# A nanobody against a psyllid phosphatase

The starting design was a nanobody (VHH) of 117 residues, aimed at phosphatidylglycerophosphatase and protein-tyrosine phosphatase 1 from Psyllidae.

Target sequence: MNFHDVWSKIGFLPSLLYVFLADRTGIENFYTRIDKNVILGALPSNSVLEKITTEENVKGVISVVRDWELKLFNVNFTEWEGRGVAHLQLDTIEFEAPSLYAIEKGLEFIQKVAQSGGVTYIHCKAGRSRSATLTACYLIKNYNMNPDDAVKYITYKRKQIRITKTEKAQIDQCYNIYGSADGSTRAPVQVNDDI

Starting nanobody: QVQLQESGGGLVQPGGSLRLSCAASGSLLAYPETGWYRQAPGKQRELVAAIKVGGSTNYADSVKGRFTISRDNAKNTVYLQMNSLKPEDTAVYYCTAEPLDSDNTYWGQGTQVTVSS

Modelled complex:
């Protein structure tokens, strides 16, 4: 028996309950609008999906979680796809960054949903770490924010955000690939004086 | 709700320079697009310059090459450097901030710039 797998699964449902109760008490928001195209939030129930599709014009959902995390929650995204809500699963280990390939697919998905006039709901378990990493990369590509500013903006909007060192490193790589603040895709770090 | 406070206006001779500042009461990162508008007496308010959080800028044709907009997110301040000022630049200058998540625009109180000999 793998103790890490057991502890991850044991803490999963209590953490979801905390997220729900924190939202009801006003301590932490269940979801947060980032811009006209993107909402960042926790793992949505069917009732949350009904709300965001009707009230927030959500037409796409990106799940930045492990397959087992999604299966533990009673949401059938195939049924939601039949209702016109697209779904993208990006299999991502808790406290690890989504791969650059997963980020690319996520950014393409956001763009397609926006072109159809819809909003994308990006989530992980609690909407604090894995999904915030993809959201930061979105801000970098779409607004030319540098990595620190992207993280600060998300944190300003959603105070519970918690970016790990590996996630920050991936956000920095997003900037190397997608950043163009000065018309360049080069890294923002200047090292020519110290090398 | 952000409050925007302009400063740096005044009287200046033609060919002179002024630097306008706009201090935001909260984090400027919440307002990724900021800018300056101006309104001369009897005229409509017009865009002078805009800057996005990523550094992308947009200028009115009448000020290109003479005016430079910048922003300092750490100091929550937007600047407008105005060089080679002309009498037609005389106006009240307004700072603006636009959030990403709505179409609202927040306006400062305005600062007078007068260019005359």

Numbering runs sequentially along each chain, with no antibody scheme. Every structure and every change in binding here was computed, not measured.

In CDR1, S27 and A30 rested on target Y156, and L29 on target D149 and K152. V53 in CDR2 met target M145, while framework N73 hydrogen-bonded to target D149. In CDR3, L100 nestled against target D35, Y143 and Y153, and D101 touched target R33 and formed a salt bridge with target K157.

Each mutant was built on and compared with the template, the best design so far.

## 1. S27D+L100Q

S27 had leaned on target Y156, and L100 on target D35, Y143 and Y153. S27D+L100Q appeared severely detrimental to predicted binding. No reliable pose emerged. A polar glutamine may suit those tyrosine rings poorly, though S27D could share the blame.

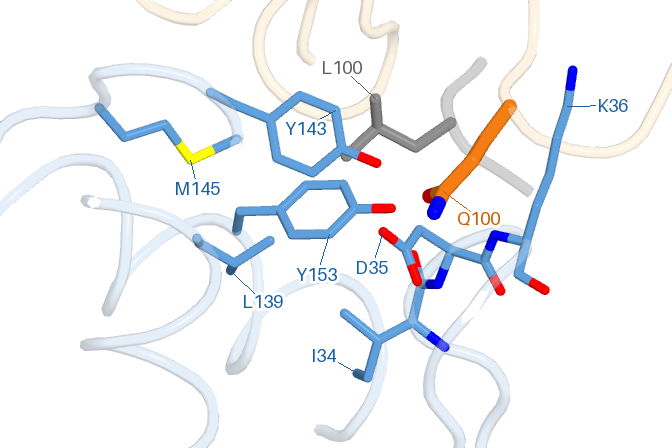
L100Q near target D35, Y143 and Y153, with the old side chain gray, the new one orange and target residues blue. In every panel, a dashed line is a polar contact in that particular model; the text goes by what most predictions agree on, which may be fewer bonds.

## 2. P99L+N104D

Neither CDR3 residue had a steady hold on the target. Carrying P99L+N104D, the binder was expected to attach far less firmly. It found no convincing placement, which the contacts do not explain.

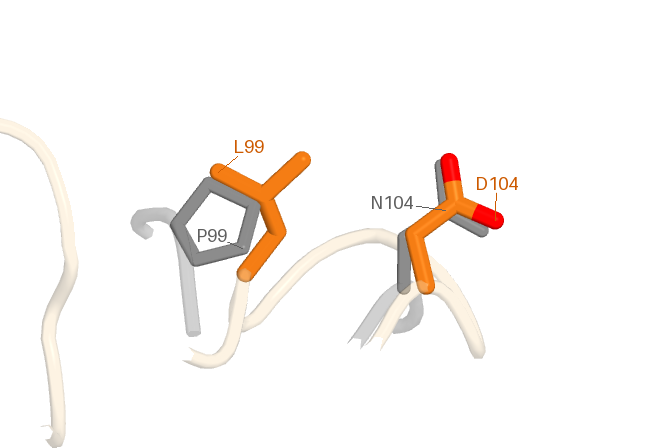
P99L+N104D on the earlier pose, with no target residue close enough to draw.

## 3. P32L

P32, in CDR1, made no consistent target contact. With P32L introduced, predicted affinity rose, and this became the template. The leucine made none either, but the pose shifted. Binder Y31 gained target Y153 and Y156, and binder E98 formed a salt bridge with target K36, while L29 and A30 lost their contacts. Removing proline perhaps let the loop resettle.

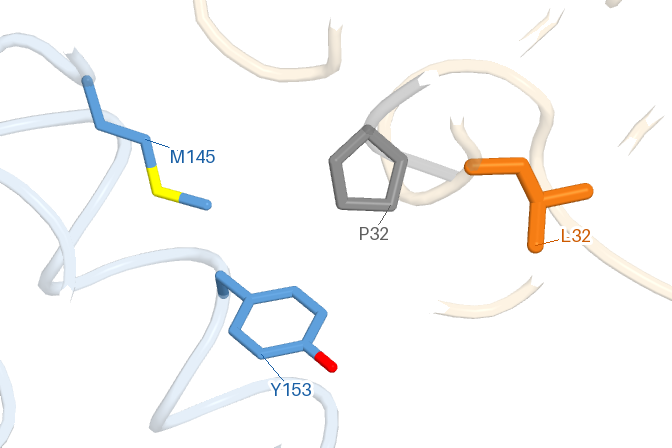
P32L near target M145 and Y153.

## 4. S27Q+Y31E+G54T

Binder Y31 lay against target Y153 and Y156. S27 grazed target Y156, and G54 brushed target Y143, N144 and M145. Honestly, this mutant looked like a big step backward in the prediction. It had no trustworthy pose. Losing the ring at 31 is one plausible cause among three.

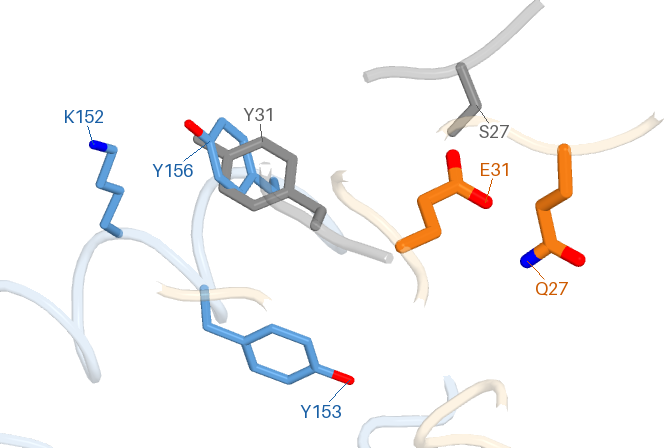
Y31E and S27Q near target K152, Y153 and Y156.

## 5. L100W+D101N

L100 retained its contacts and now shared a backbone hydrogen bond with target K36. D101 touched target R33 and D35 and paired with K157. L100W+D101N appeared highly damaging to modelled binding. The complex was left uncertain, possibly through tryptophan's bulk, the lost negative charge, or both.

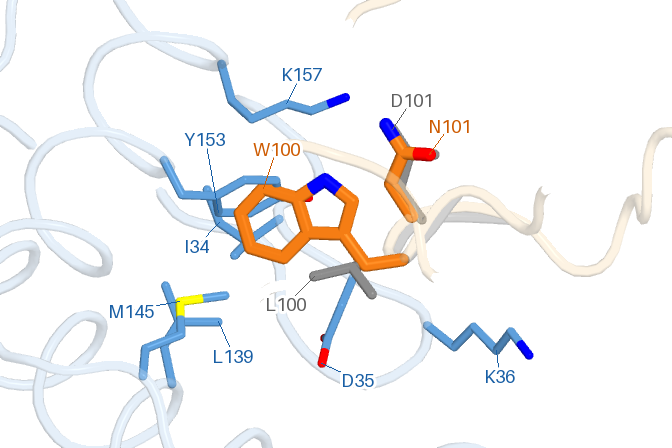
L100W+D101N near target D35, Y153 and K157.

## 6. Y31K

Here only binder Y31, seated on target Y153 and Y156, changed. Carrying Y31K, the binder was predicted to hold much less firmly. No dependable pose remained. Lysine probably replaced the ring's flat surface poorly, and it brought positive charge near target K152 and K157.

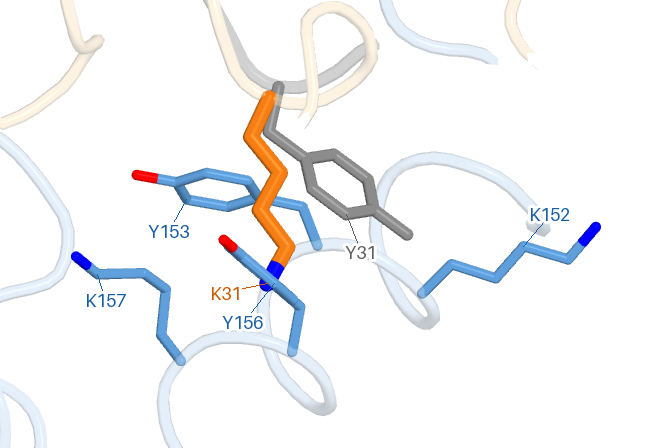
Y31K near target K152, Y153, Y156 and K157.

## 7. L100F

L100 sat among target D35, Y143 and Y153. With L100F introduced, computed affinity fell sharply. The binder could not be placed with confidence. Since phenylalanine is also hydrophobic, its size and rigid shape were the likely trouble.

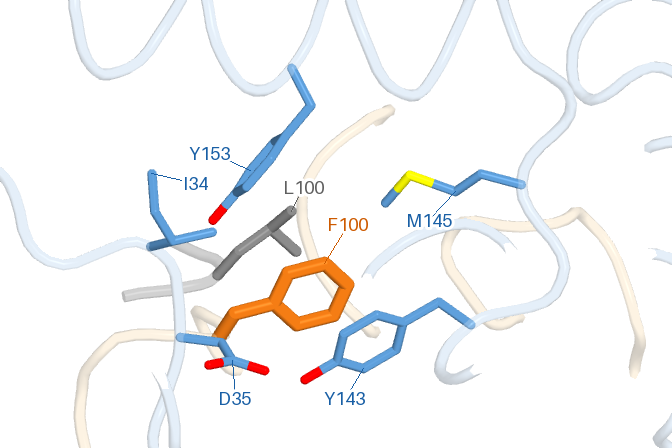
L100F near target D35, Y143, M145 and Y153.

## 8. V53F+G54Q+D103Y

V53 rested on target M145, G54 skimmed target Y143 through M145, and D103 formed a salt bridge with target K36. Frankly, the modelled mutant looked like a major setback. In a shifted pose, F53 had no steady partner, Q54 met target N144, and Y103 lay against target K36. Those contacts apparently could not replace a hydrophobic contact and a charge pair.

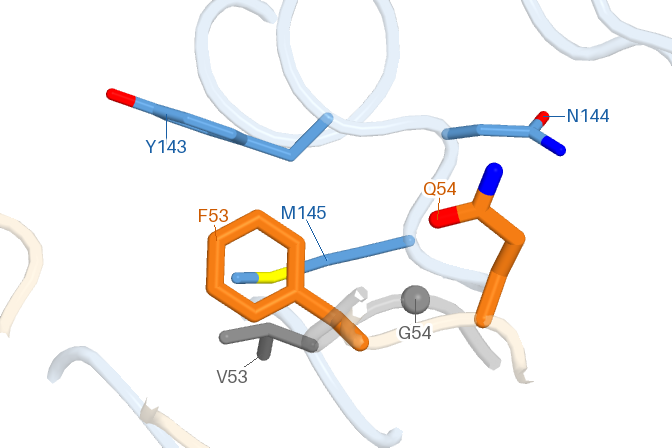
G54Q and V53F near target Y143, N144 and M145.

## 9. Y31F+S56N

Binder Y31 touched target Y153 and Y156, while S56 in CDR2 had no regular partner. Y31F+S56N appeared beneficial to predicted binding, and both mutations were carried forward. The pose moved, with F31 keeping both tyrosines and adding target K152. N56 stayed unengaged. The ring seemed to matter more than its hydroxyl, although neither mutation was tested alone.

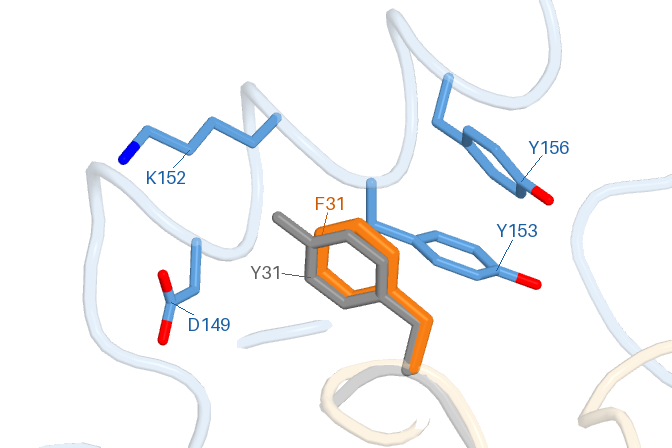
Y31F near target D149, K152, Y153 and Y156.

## 10. L32E+P99A+L100M

Binder L32 and P99 lacked steady contacts. L100 met target D35, Y143 and Y153, with a backbone bond to target K36. Carrying L32E+P99A+L100M, the binder was expected to attach more firmly, giving a new template.

Binder E32 reached target Y143, and M100 added target M145 but lost the backbone bond. A99 remained unengaged. As the pose shifted, F31 lost its contacts, S27 settled on target Y156, and L29 on target D149 and Y153. Flexible methionine may fit this hollow well, but the credit belongs to the trio.

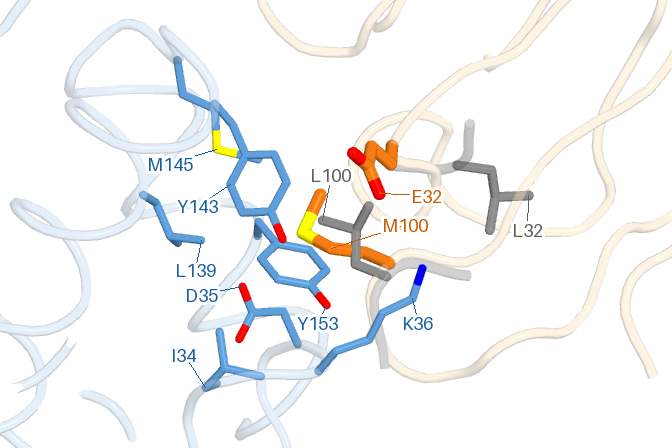
L100M and L32E near target D35, Y143, M145 and Y153.

## 11. G55Q

G55, in CDR2, just brushed target G183. With G55Q introduced, predicted affinity held about steady, so the template stayed. Glutamine found no lasting partner, suggesting room for a polar side chain but little to gain.

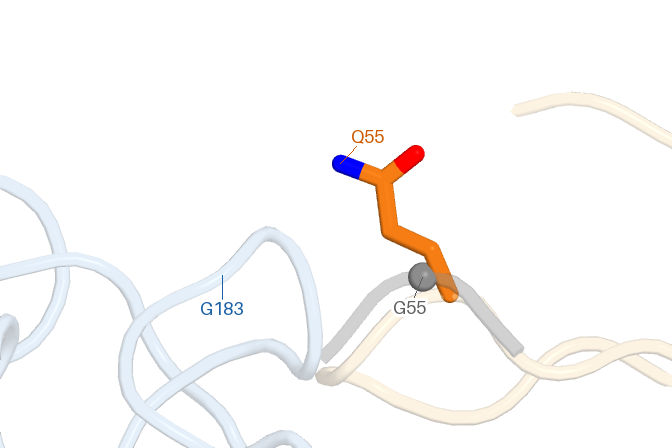
G55Q near target G183.

## 12. G54S+G55L

G54 now made a backbone hydrogen bond with target Y143, and G55 grazed target G183. Honestly, this mutant looked far worse in the model. No credible pose survived. A side chain at 54 may disturb that close backbone approach, though G55L could also be responsible.

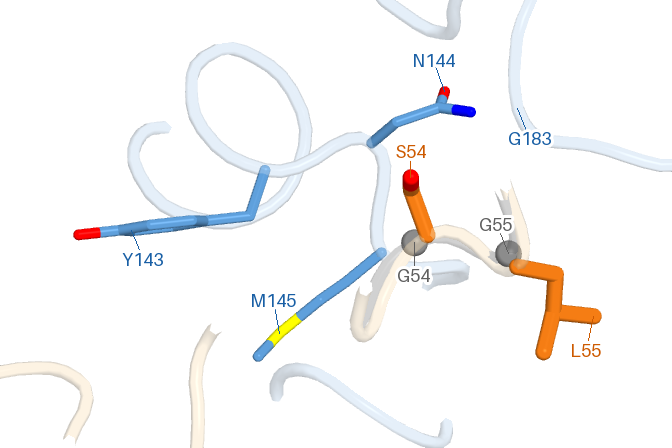
G54S+G55L near target Y143, N144, M145 and G183.

## 13. A30T+G54Y+S102Y

A30 lightly touched target Y153 and Y156, G54 bonded to the target Y143 backbone, and S102 skimmed target K36. The trio appeared strongly detrimental to computed binding. Its placement was unresolved, perhaps because three larger side chains crowded the interface.

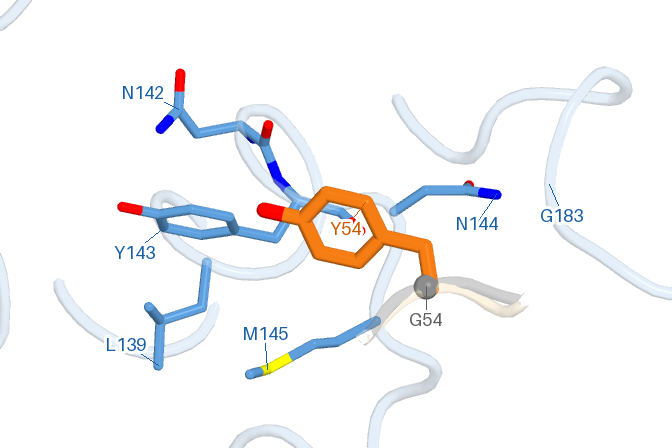
G54Y near target Y143, N144 and M145.

## 14. A30P+V53G+D101F

A30 brushed target Y153 and Y156, V53 pressed on target Y143 and M145, and D101 paired with target K157. Carrying these mutations, the binder was predicted to attach far more weakly. No clear pose formed. Stripping away a hydrophobic side chain and a salt bridge could explain that, as could proline constraining CDR1.

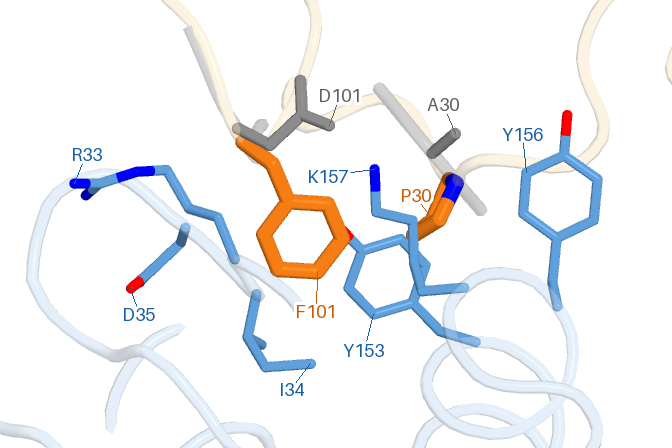
D101F and A30P near target R33, Y153, Y156 and K157.

## 15. A30G+M100L

A30 grazed target Y153 and Y156, and M100 met target D35, Y143, M145 and Y153. With A30G+M100L introduced, modelled affinity was about unchanged, and the template was kept. In a shifted pose, G30 brushed only Y153, and L100 retained every partner except M145. Either aliphatic residue seemed workable at 100.

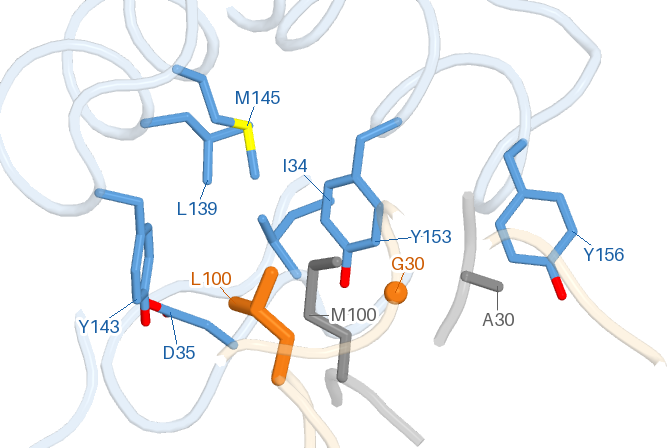
M100L and A30G near target D35, Y143, Y153 and Y156.

## 16. G55L+D101Y

G55 sat lightly against target G183, and D101 held its salt bridge to target K157. Honestly, the mutant looked like a large predicted loss. It yielded no secure pose. The missing charge pair is a natural suspect, but G55L had appeared in another failing mutant too.

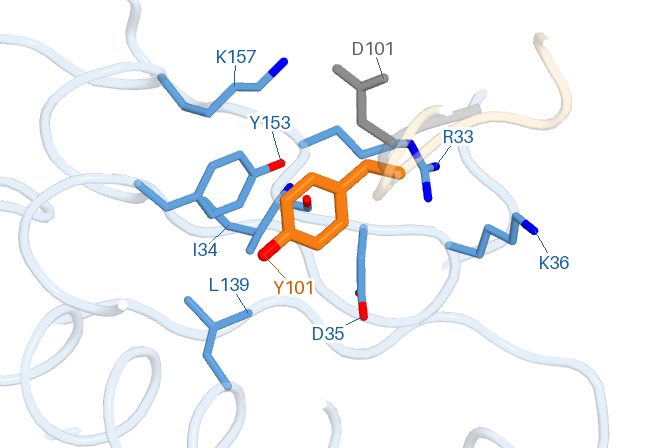
D101Y near target R33, D35, Y153 and K157.

## What this target wants

The best design overall came from mutant 10 and carried Y31F+P32E+S56N+P99A+L100M. Its predicted binding was far better than at the start, with moderate confidence in the interface.

Final nanobody: QVQLQESGGGLVQPGGSLRLSCAASGSLLAFEETGWYRQAPGKQRELVAAIKVGGNTNYADSVKGRFTISRDNAKNTVYLQMNSLKPEDTAVYYCTAEAMDSDNTYWGQGTQVTVSS

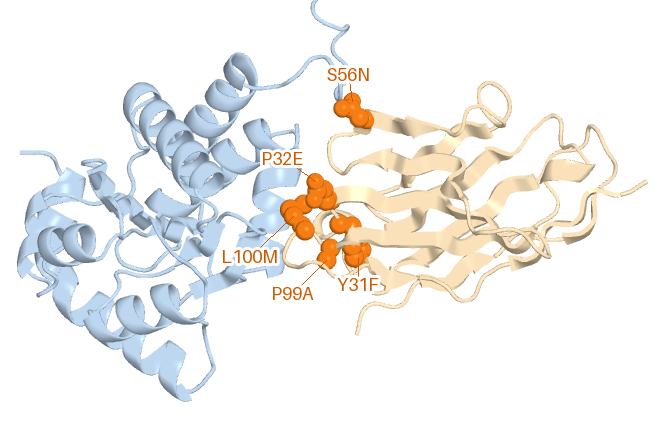
The final complex, with the target pale blue, the binder pale orange and side chains changed from the start as orange spheres.

The predictions favored methionine or leucine at binder position 100, against target D35, Y143 and Y153. Around it, the final design placed V53 on target Y143 and M145, E32 on Y143, L29 on D149, K152 and Y153, and S27 on Y156. At binder position 31, a ring was favored over a charge, although F31 ended without steady contact.

They also favored keeping acidic D101 and D103 opposite target K157 and K36, and G54 for its backbone bond to target Y143. Every replacement at these positions fared much worse, though always alongside other mutations. The clearest things to avoid, each predicted to be very costly alone, were phenylalanine at binder position 100 and lysine at 31.